# Editing a minibinder against an Allomuricauda SinR-like protein

The target, a SinR-like protein from Allomuricauda (possibly one domain): MGSFLISYDLYVPIRNHQLLVEEIQRIGNCRQCLDSLWVVKSNETCGLIKERLTKHIDRDDKLLVVGLKPHWAVHNLSKDCTDWLSKKI

The starting binder, 87 residues long: SEAELIYEINVYYLRIDRLVTRHVFSDDDVSEFDNLTAEAVDLINRVEAGESEDAEKELRRALRKFKRLFRRLRKKVAEAAAASSSN

Modelled complex:
Amino acid sequence: MGSFLISYDLYVPIRNHQLLVEEIQRIGNCRQCLDSLWVVKSNETCGLIKERLTKHIDRDDKLLVVGLKPHWAVHNLSKDCTDWLSKKI
Amino acid sequence: SEAELIYEINVYYLRIDRLVTRHVFSDDDVSEFDNLTAEAVDLINRVEAGESEDAEKELRRALRKFKRLFRRLRKKVAEAAAASSSN
């Protein structure tokens, strides 16, 4: 079980943002920590996660998937996100 | 331009989505957001396909609807916060 950061830049988010969020939530236990940044637990690789998510975004949209070590610091994130990170990352 | 108007519609879509995600609103308010979203997606698709006769006018109208909804929902959030503080 790995931990992953997912970040994206959608040029026309009204078209596909909801579908993208729904697919992120299907990957595994996750939390939205910034408007376009999620942290997720998964047994998949970065490449497989990226392939699942790109099905729901436009060709010119941007997507980043990065594997995480359990080492982080936060400033002014929601308590919900910070508590989740403490328990799961 | 059309591109600038589409960009602004998406800015307001994301602002409203953030409010709806973080607060509780009536079913009518959420339905209005869903309906405006569906209408805007259809409009943007038609504009990008070159199938709108007056794209800039239609896009400006859609943007005004999103701005009005955002202001109304933001006001409801502010009023709810003030009521909690001022008893």

The site centers on target residues V12, P13, I14 and R15, with D35 nearby. The binder meets it mainly through the first two of its three helices. All structures and binding effects here are computed, not measured.

Each step edits the baseline, the best design so far. Positions refer to the binder, while names such as P13 always refer to the target.

## Step 1: I to V at position 6, D to E at position 17

The pair ranks better and becomes the baseline. Position 6 stays out of steady contact, but the longer acid at 17 now packs and hydrogen-bonds with target H17, which aspartate only grazed. That reach may explain the gain. Valine 41 also picks up R15.

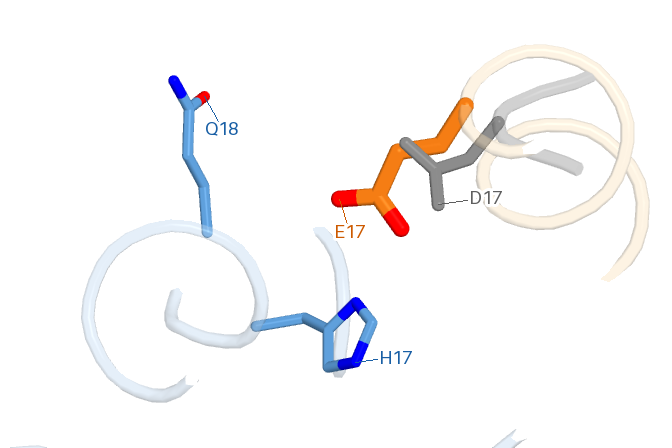
D to E at position 17 near target H17 and Q18, with the old side chain gray, the new orange and target residues blue. Throughout, dashed lines are the polar contacts of just the one model drawn; some don't hold up in repeat predictions, and the text doesn't count them.

## Step 2: N to G at position 10, T to G at 37, S to A at 84

Computed binding goes up, and all three edits carry forward. Surprisingly, position 10 gives up its packing on V12, P13 and I14 and a hydrogen bond to the I14 backbone. Position 37 nearly loses I14, packing at 17, 41 and 66 lapses, and 84 remains uninvolved. In exchange, valine 6 gains Y11 and tyrosine 7 gains D9, so the glycines may let the binder settle differently.

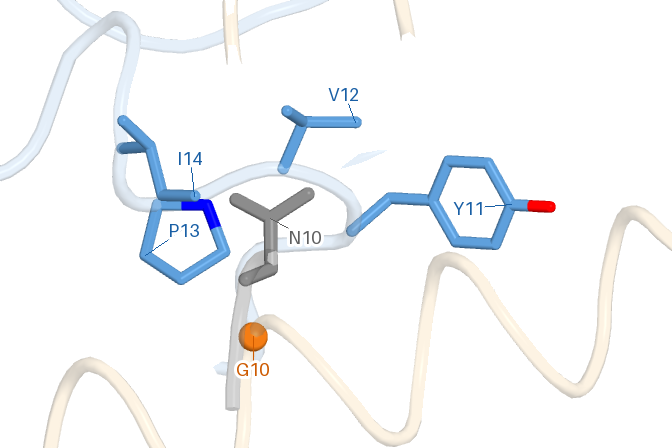
N to G at position 10, beside target Y11 through I14.

## Step 3: G to K at position 10, Y to L at 13

This variant ranks far worse, with no reliable bound structure. In helix 1, lysine may crowd P13, while leucine removes the ring that covered P13 and I14. Either could be responsible.

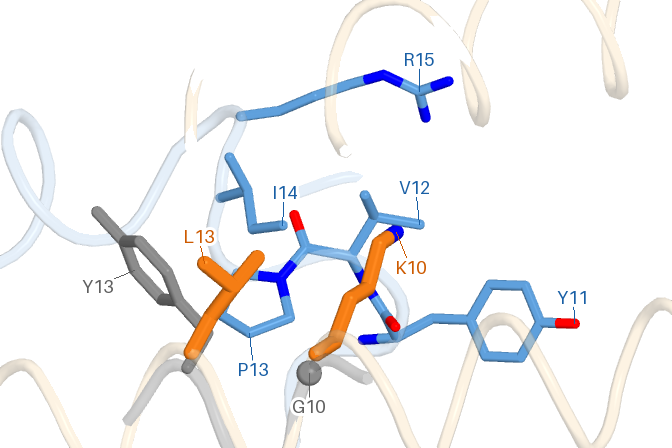
Lysine 10 and leucine 13 overlaid on the baseline pose, near target Y11 through R15.

## Step 4: D to E at position 34, K to R at 57

The ranking is about level, so the baseline stays. Both edits preserve charge, in helices 2 and 3 respectively, and neither position holds a steady target contact before or after.

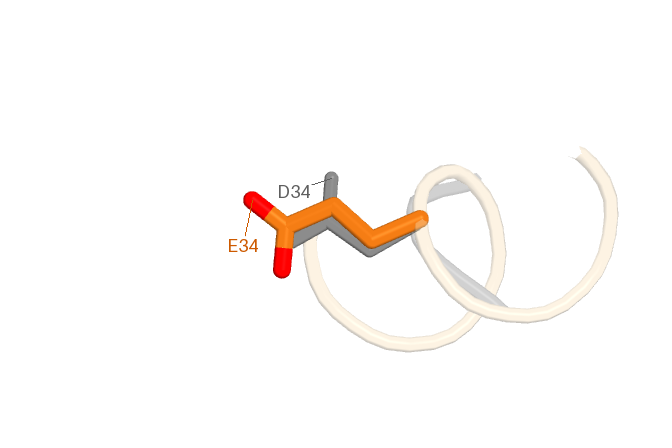
D to E at position 34, with no target residue close enough to draw.

## Step 5: A to R at position 3, Y to R at 13

Computed binding goes down sharply, and the placement becomes uncertain. Alanine 3 made a backbone hydrogen bond to Y11, where a long side chain may not fit. Arginine 13 probably suits the nonpolar P13 and I14 poorly.

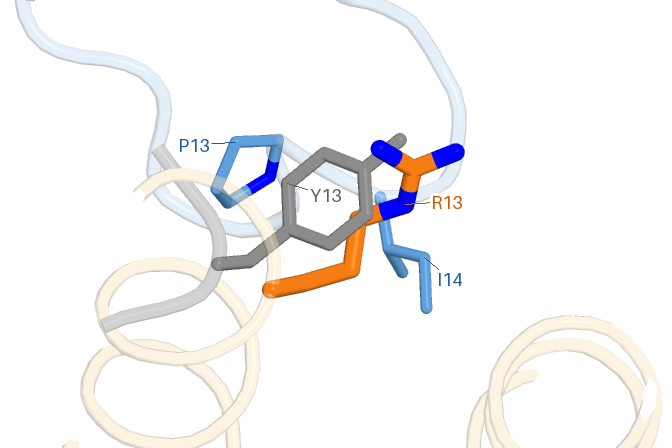
Y to R at position 13, with target P13 and I14.

## Step 6: A to E at position 3, G to F at 10, L to F at 14

The combination is computed to be strongly unfavorable and yields no trustworthy pose. Glycine 10 and leucine 14 both lie by P13, so two rings may overfill that space. The acid near Y11 is another suspect.

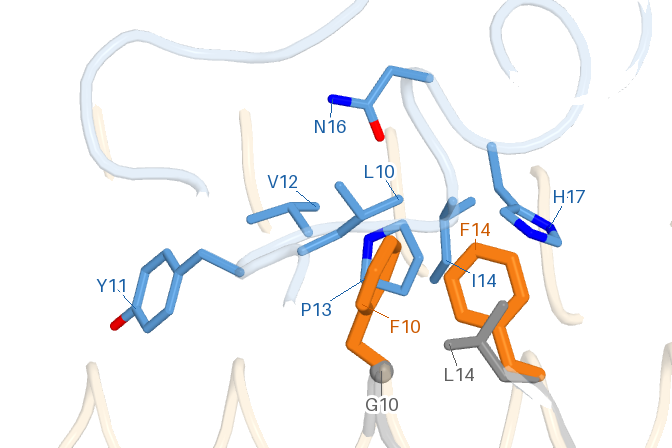
Phenylalanines 10 and 14 overlaid on the baseline pose, near target P13, I14 and H17.

## Step 7: Y to I at position 13, R to W at 15, E to W at 17

These edits rank far worse, leaving the binding geometry unresolved. They replace the ring on P13 and I14, an arginine grazing D35, and the acid bonded to H17. Isoleucine keeps position 13 hydrophobic, but that is not enough alongside two bulky tryptophans.

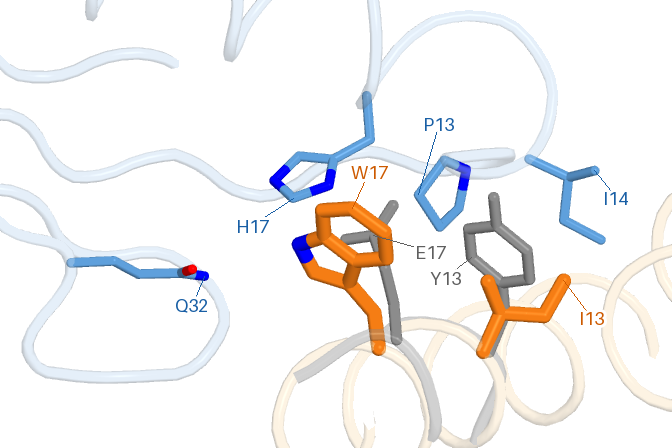
Isoleucine 13 and tryptophan 17 overlaid on the baseline pose, near target P13, I14, H17 and Q32.

## Step 8: R to H at position 22, V to Y at 41, I to Y at 44

Computed binding goes down. Helix 2 actually gains packing, with tyrosine 41 on I14 and R15, and tyrosine 44 on I14 as well as V12. However, histidine 22 loses arginine's hydrogen bond to S78 and only brushes Q32 and D80. That loss may outweigh the packing, or the rings may fit awkwardly.

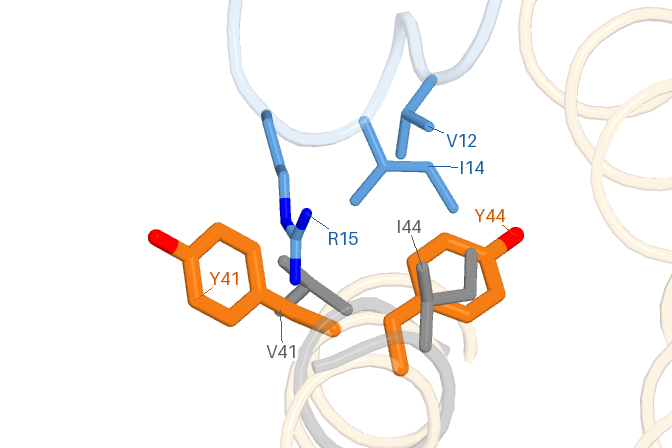
Tyrosines 41 and 44, with target V12, I14 and R15.

## Step 9: A to I at position 3, Y to R at 7, Y to K at 13

The result ranks far worse, without a dependable pose. Arginine 7 could in principle pair with D9, the old tyrosine's partner. Added bulk near Y11 or loss of the ring at 13 seems a likelier cause.

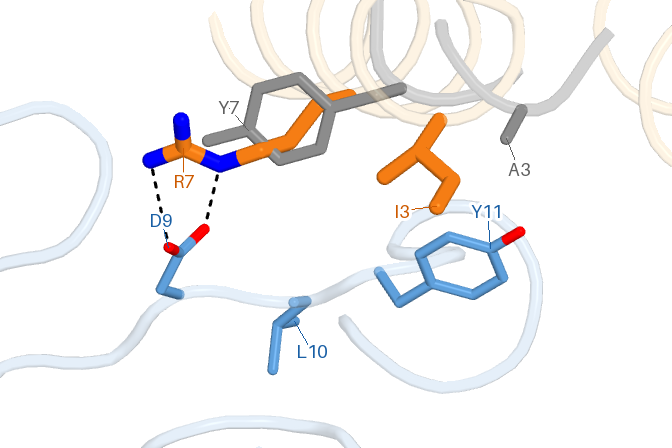
Isoleucine 3 and arginine 7, with target D9, L10 and Y11.

## Step 10: V to I at position 6, E to F at 17, G to I at 37

This set is computed to be unfavorable. Phenylalanine 17 trades the H17 hydrogen bond for packing on H17, V21 and Q32, and isoleucine 37 rests on I14. Position 6 moves from Y11 to V12, and tyrosine 7 stops packing on D9 and Y11. The shift resembles a partial reversal of step 2.

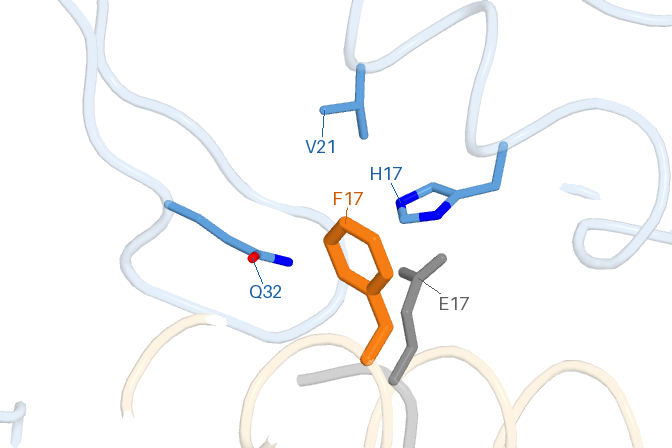
E to F at position 17, with target H17, V21 and Q32.

## Step 11: E to D at position 17, I to S at 44, E to I at 48

Computed binding goes down steeply, and no clear pose emerges. The edits shorten the acid that reached H17, remove hydrophobic cover from V12, and eliminate the charge paired with R15. Any of these could contribute.

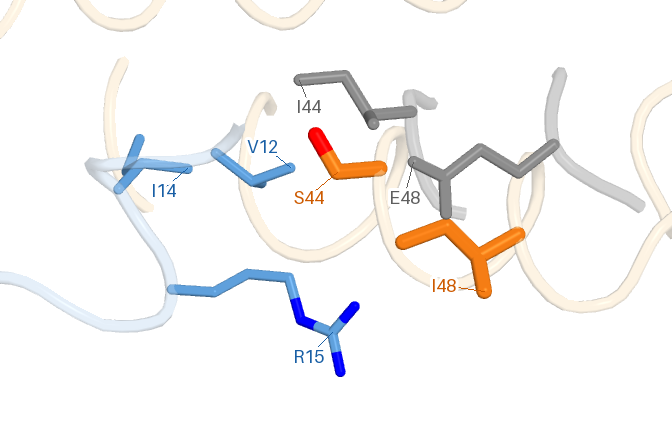
Serine 44 and isoleucine 48, with target V12, I14 and R15.

## Step 12: V to R at position 6, G to V at 10, R to I at 18

The variant ranks far worse and cannot be placed reliably. Arginine 18 packed on Q32 and L34, hydrogen-bonded to the C33 backbone and formed a salt bridge with D35. Isoleucine cannot supply those polar interactions, and the larger residues at 6 and 10 may also crowd Y11 and P13.

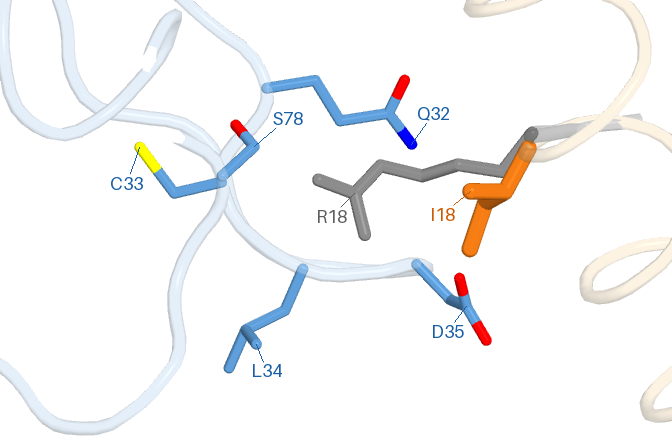
R to I at position 18 overlaid on the baseline pose, near target Q32 through D35 and S78.

## Step 13: V to F at position 6, L to V at 14, V to P at 41

Together these are computed to be strongly unfavorable, with the pose left in doubt. Valine 14 may be too short to span P13 and H17, and phenylalanine adds bulk by Y11. Position 41 had little target contact, but proline could distort helix 2.

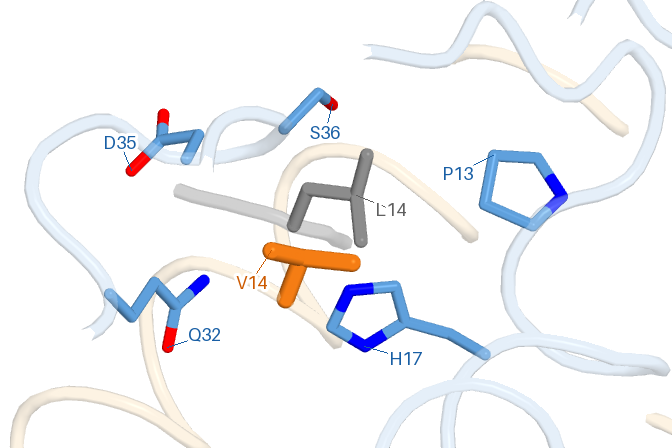
L to V at position 14, with target P13, H17, D35 and S36.

## Step 14: Y to K at position 7, E to Y at 17, K to R at 75

Computed binding is essentially unchanged, and the baseline holds. Lysine 7 exchanges tyrosine's packing for a salt bridge with D9 and a hydrogen bond to the L10 backbone. Tyrosine 17 loses the H17 hydrogen bond but bonds to Q18 and packs on H17, Q18 and V21. Position 75 stays uninvolved. Gains and losses may cancel.

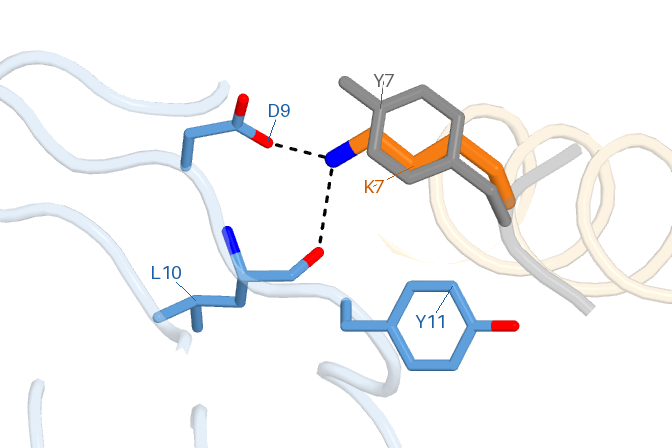
Y to K at position 7, with target D9, L10 and Y11.

## Step 15: Y to F at position 7, L to E at 14, N to E at 45

This trio ranks far worse, with no well-defined complex. Phenylalanine lacks the hydroxyl for bonding to D9, and glutamate 14 brings charge to a spot that packed on P13. An acid could suit R15, the partner of asparagine 45, but no benefit is visible here.

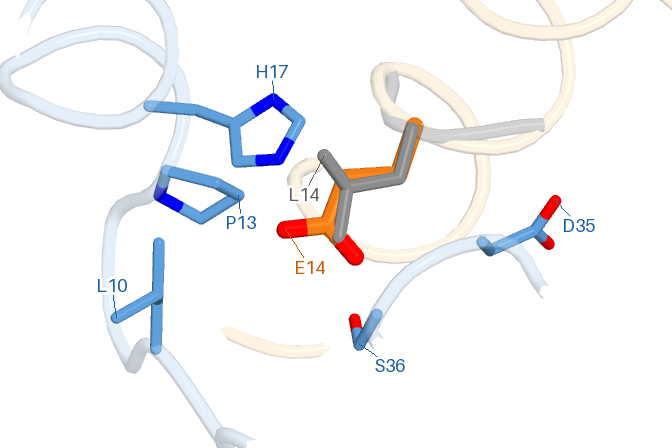
L to E at position 14 overlaid on the baseline pose, near target P13, H17 and D35.

## Step 16: A to L at position 3, V to F at 6

Computed binding goes down markedly. Position 3 loses its backbone hydrogen bond to Y11, phenylalanine 6 only skims Y11 and V12, and tyrosine 7 loses its bond to D9. Arginine 22 gains a bond to the Q32 backbone, but the added bulk appears to push the start of helix 1 away.

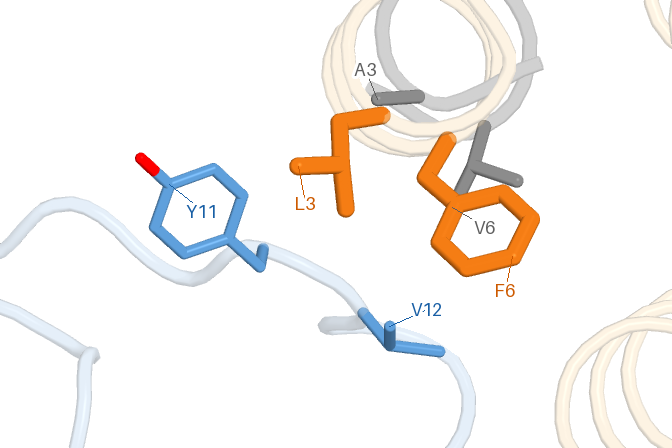
Leucine 3 and phenylalanine 6, with target Y11 and V12.

## Step 17: E to L at position 17, K to R at 57, F to H at 70

The design ranks far worse. Leucine 17 cannot hydrogen-bond to H17 and hardly meets it, while tyrosine 7 loses D9 and leucine 14 loses H17. Neither helix 3 position has steady target contact, though histidine 70 might disturb the binder's own packing.

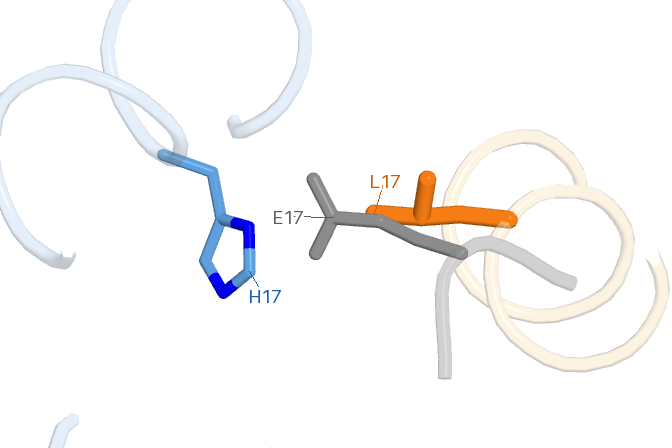
E to L at position 17, with target H17.

## Step 18: L to T at position 14, E to T at 48

The two threonines are computed to be strongly unfavorable, and no credible pose results. One shortens the side chain against P13 and H17, and the other removes a salt bridge with R15. Their effects cannot be separated.

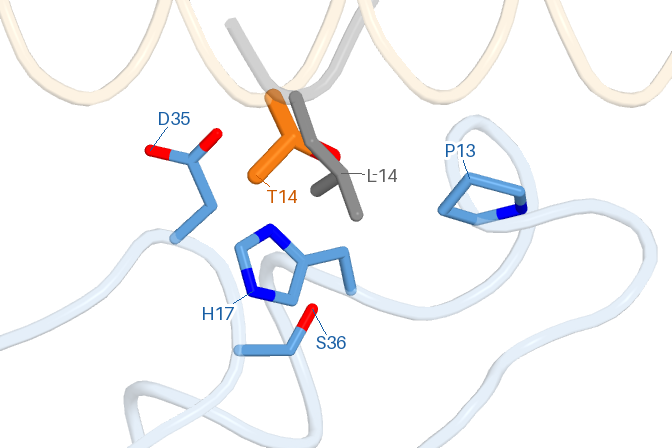
L to T at position 14, with target P13, H17, D35 and S36.

## Step 19: Y to K at position 7, D to E at 34, N to D at 45

This variant ranks better and becomes the baseline. Lysine 7 forms a salt bridge with D9 while retaining packing on Y11, and aspartate 45 turns a hydrogen bond to R15 into a salt bridge. Position 34 remains out of contact. Charge matching plausibly explains the gain, though no edit is isolated.

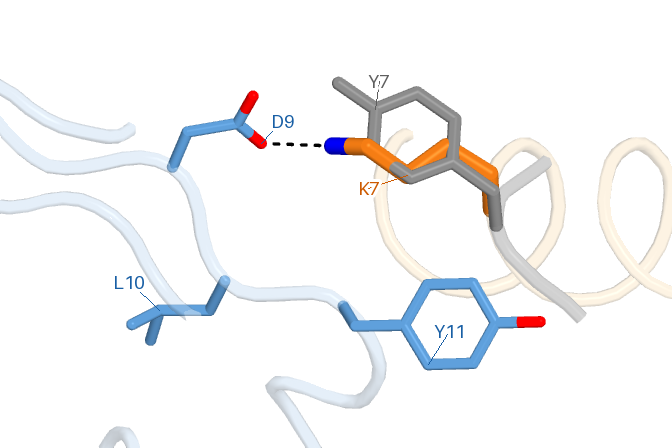
Y to K at position 7, beside target D9, L10 and Y11.

## The final design

The best design combines steps 1, 2 and 19: SEAELVKEIGVYYLRIERLVTRHVFSDDDVSEFENLGAEAVDLIDRVEAGESEDAEKELRRALRKFKRLFRRLRKKVAEAAAAASSN

It ranks far better than the start, and its interface is predicted with confidence.

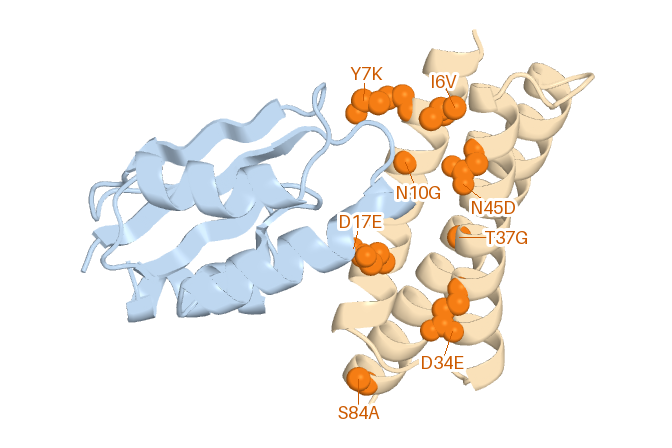
The final complex, with the target pale blue, the binder pale orange and changed side chains as orange spheres.

## What this target wants

The predictions favor a hydrophobic center: tyrosine 13 on P13 and I14, leucine 14 on P13 and H17, and isoleucine 44 on V12. Around it they favor matched polar partners: lysine 7 for D9, glutamate 17 for H17, arginine 18 for D35 and the neighboring backbone, arginine 22 for S78 and D80, and acids at 45 and 48 for R15.

They also favor small residues at 3, 6, 10 and 37. Avoid adding bulk there, replacing the residues at 13 or 14, or trading polar partners for purely hydrophobic ones. Because edits came in groups, these preferences are inferences from combinations.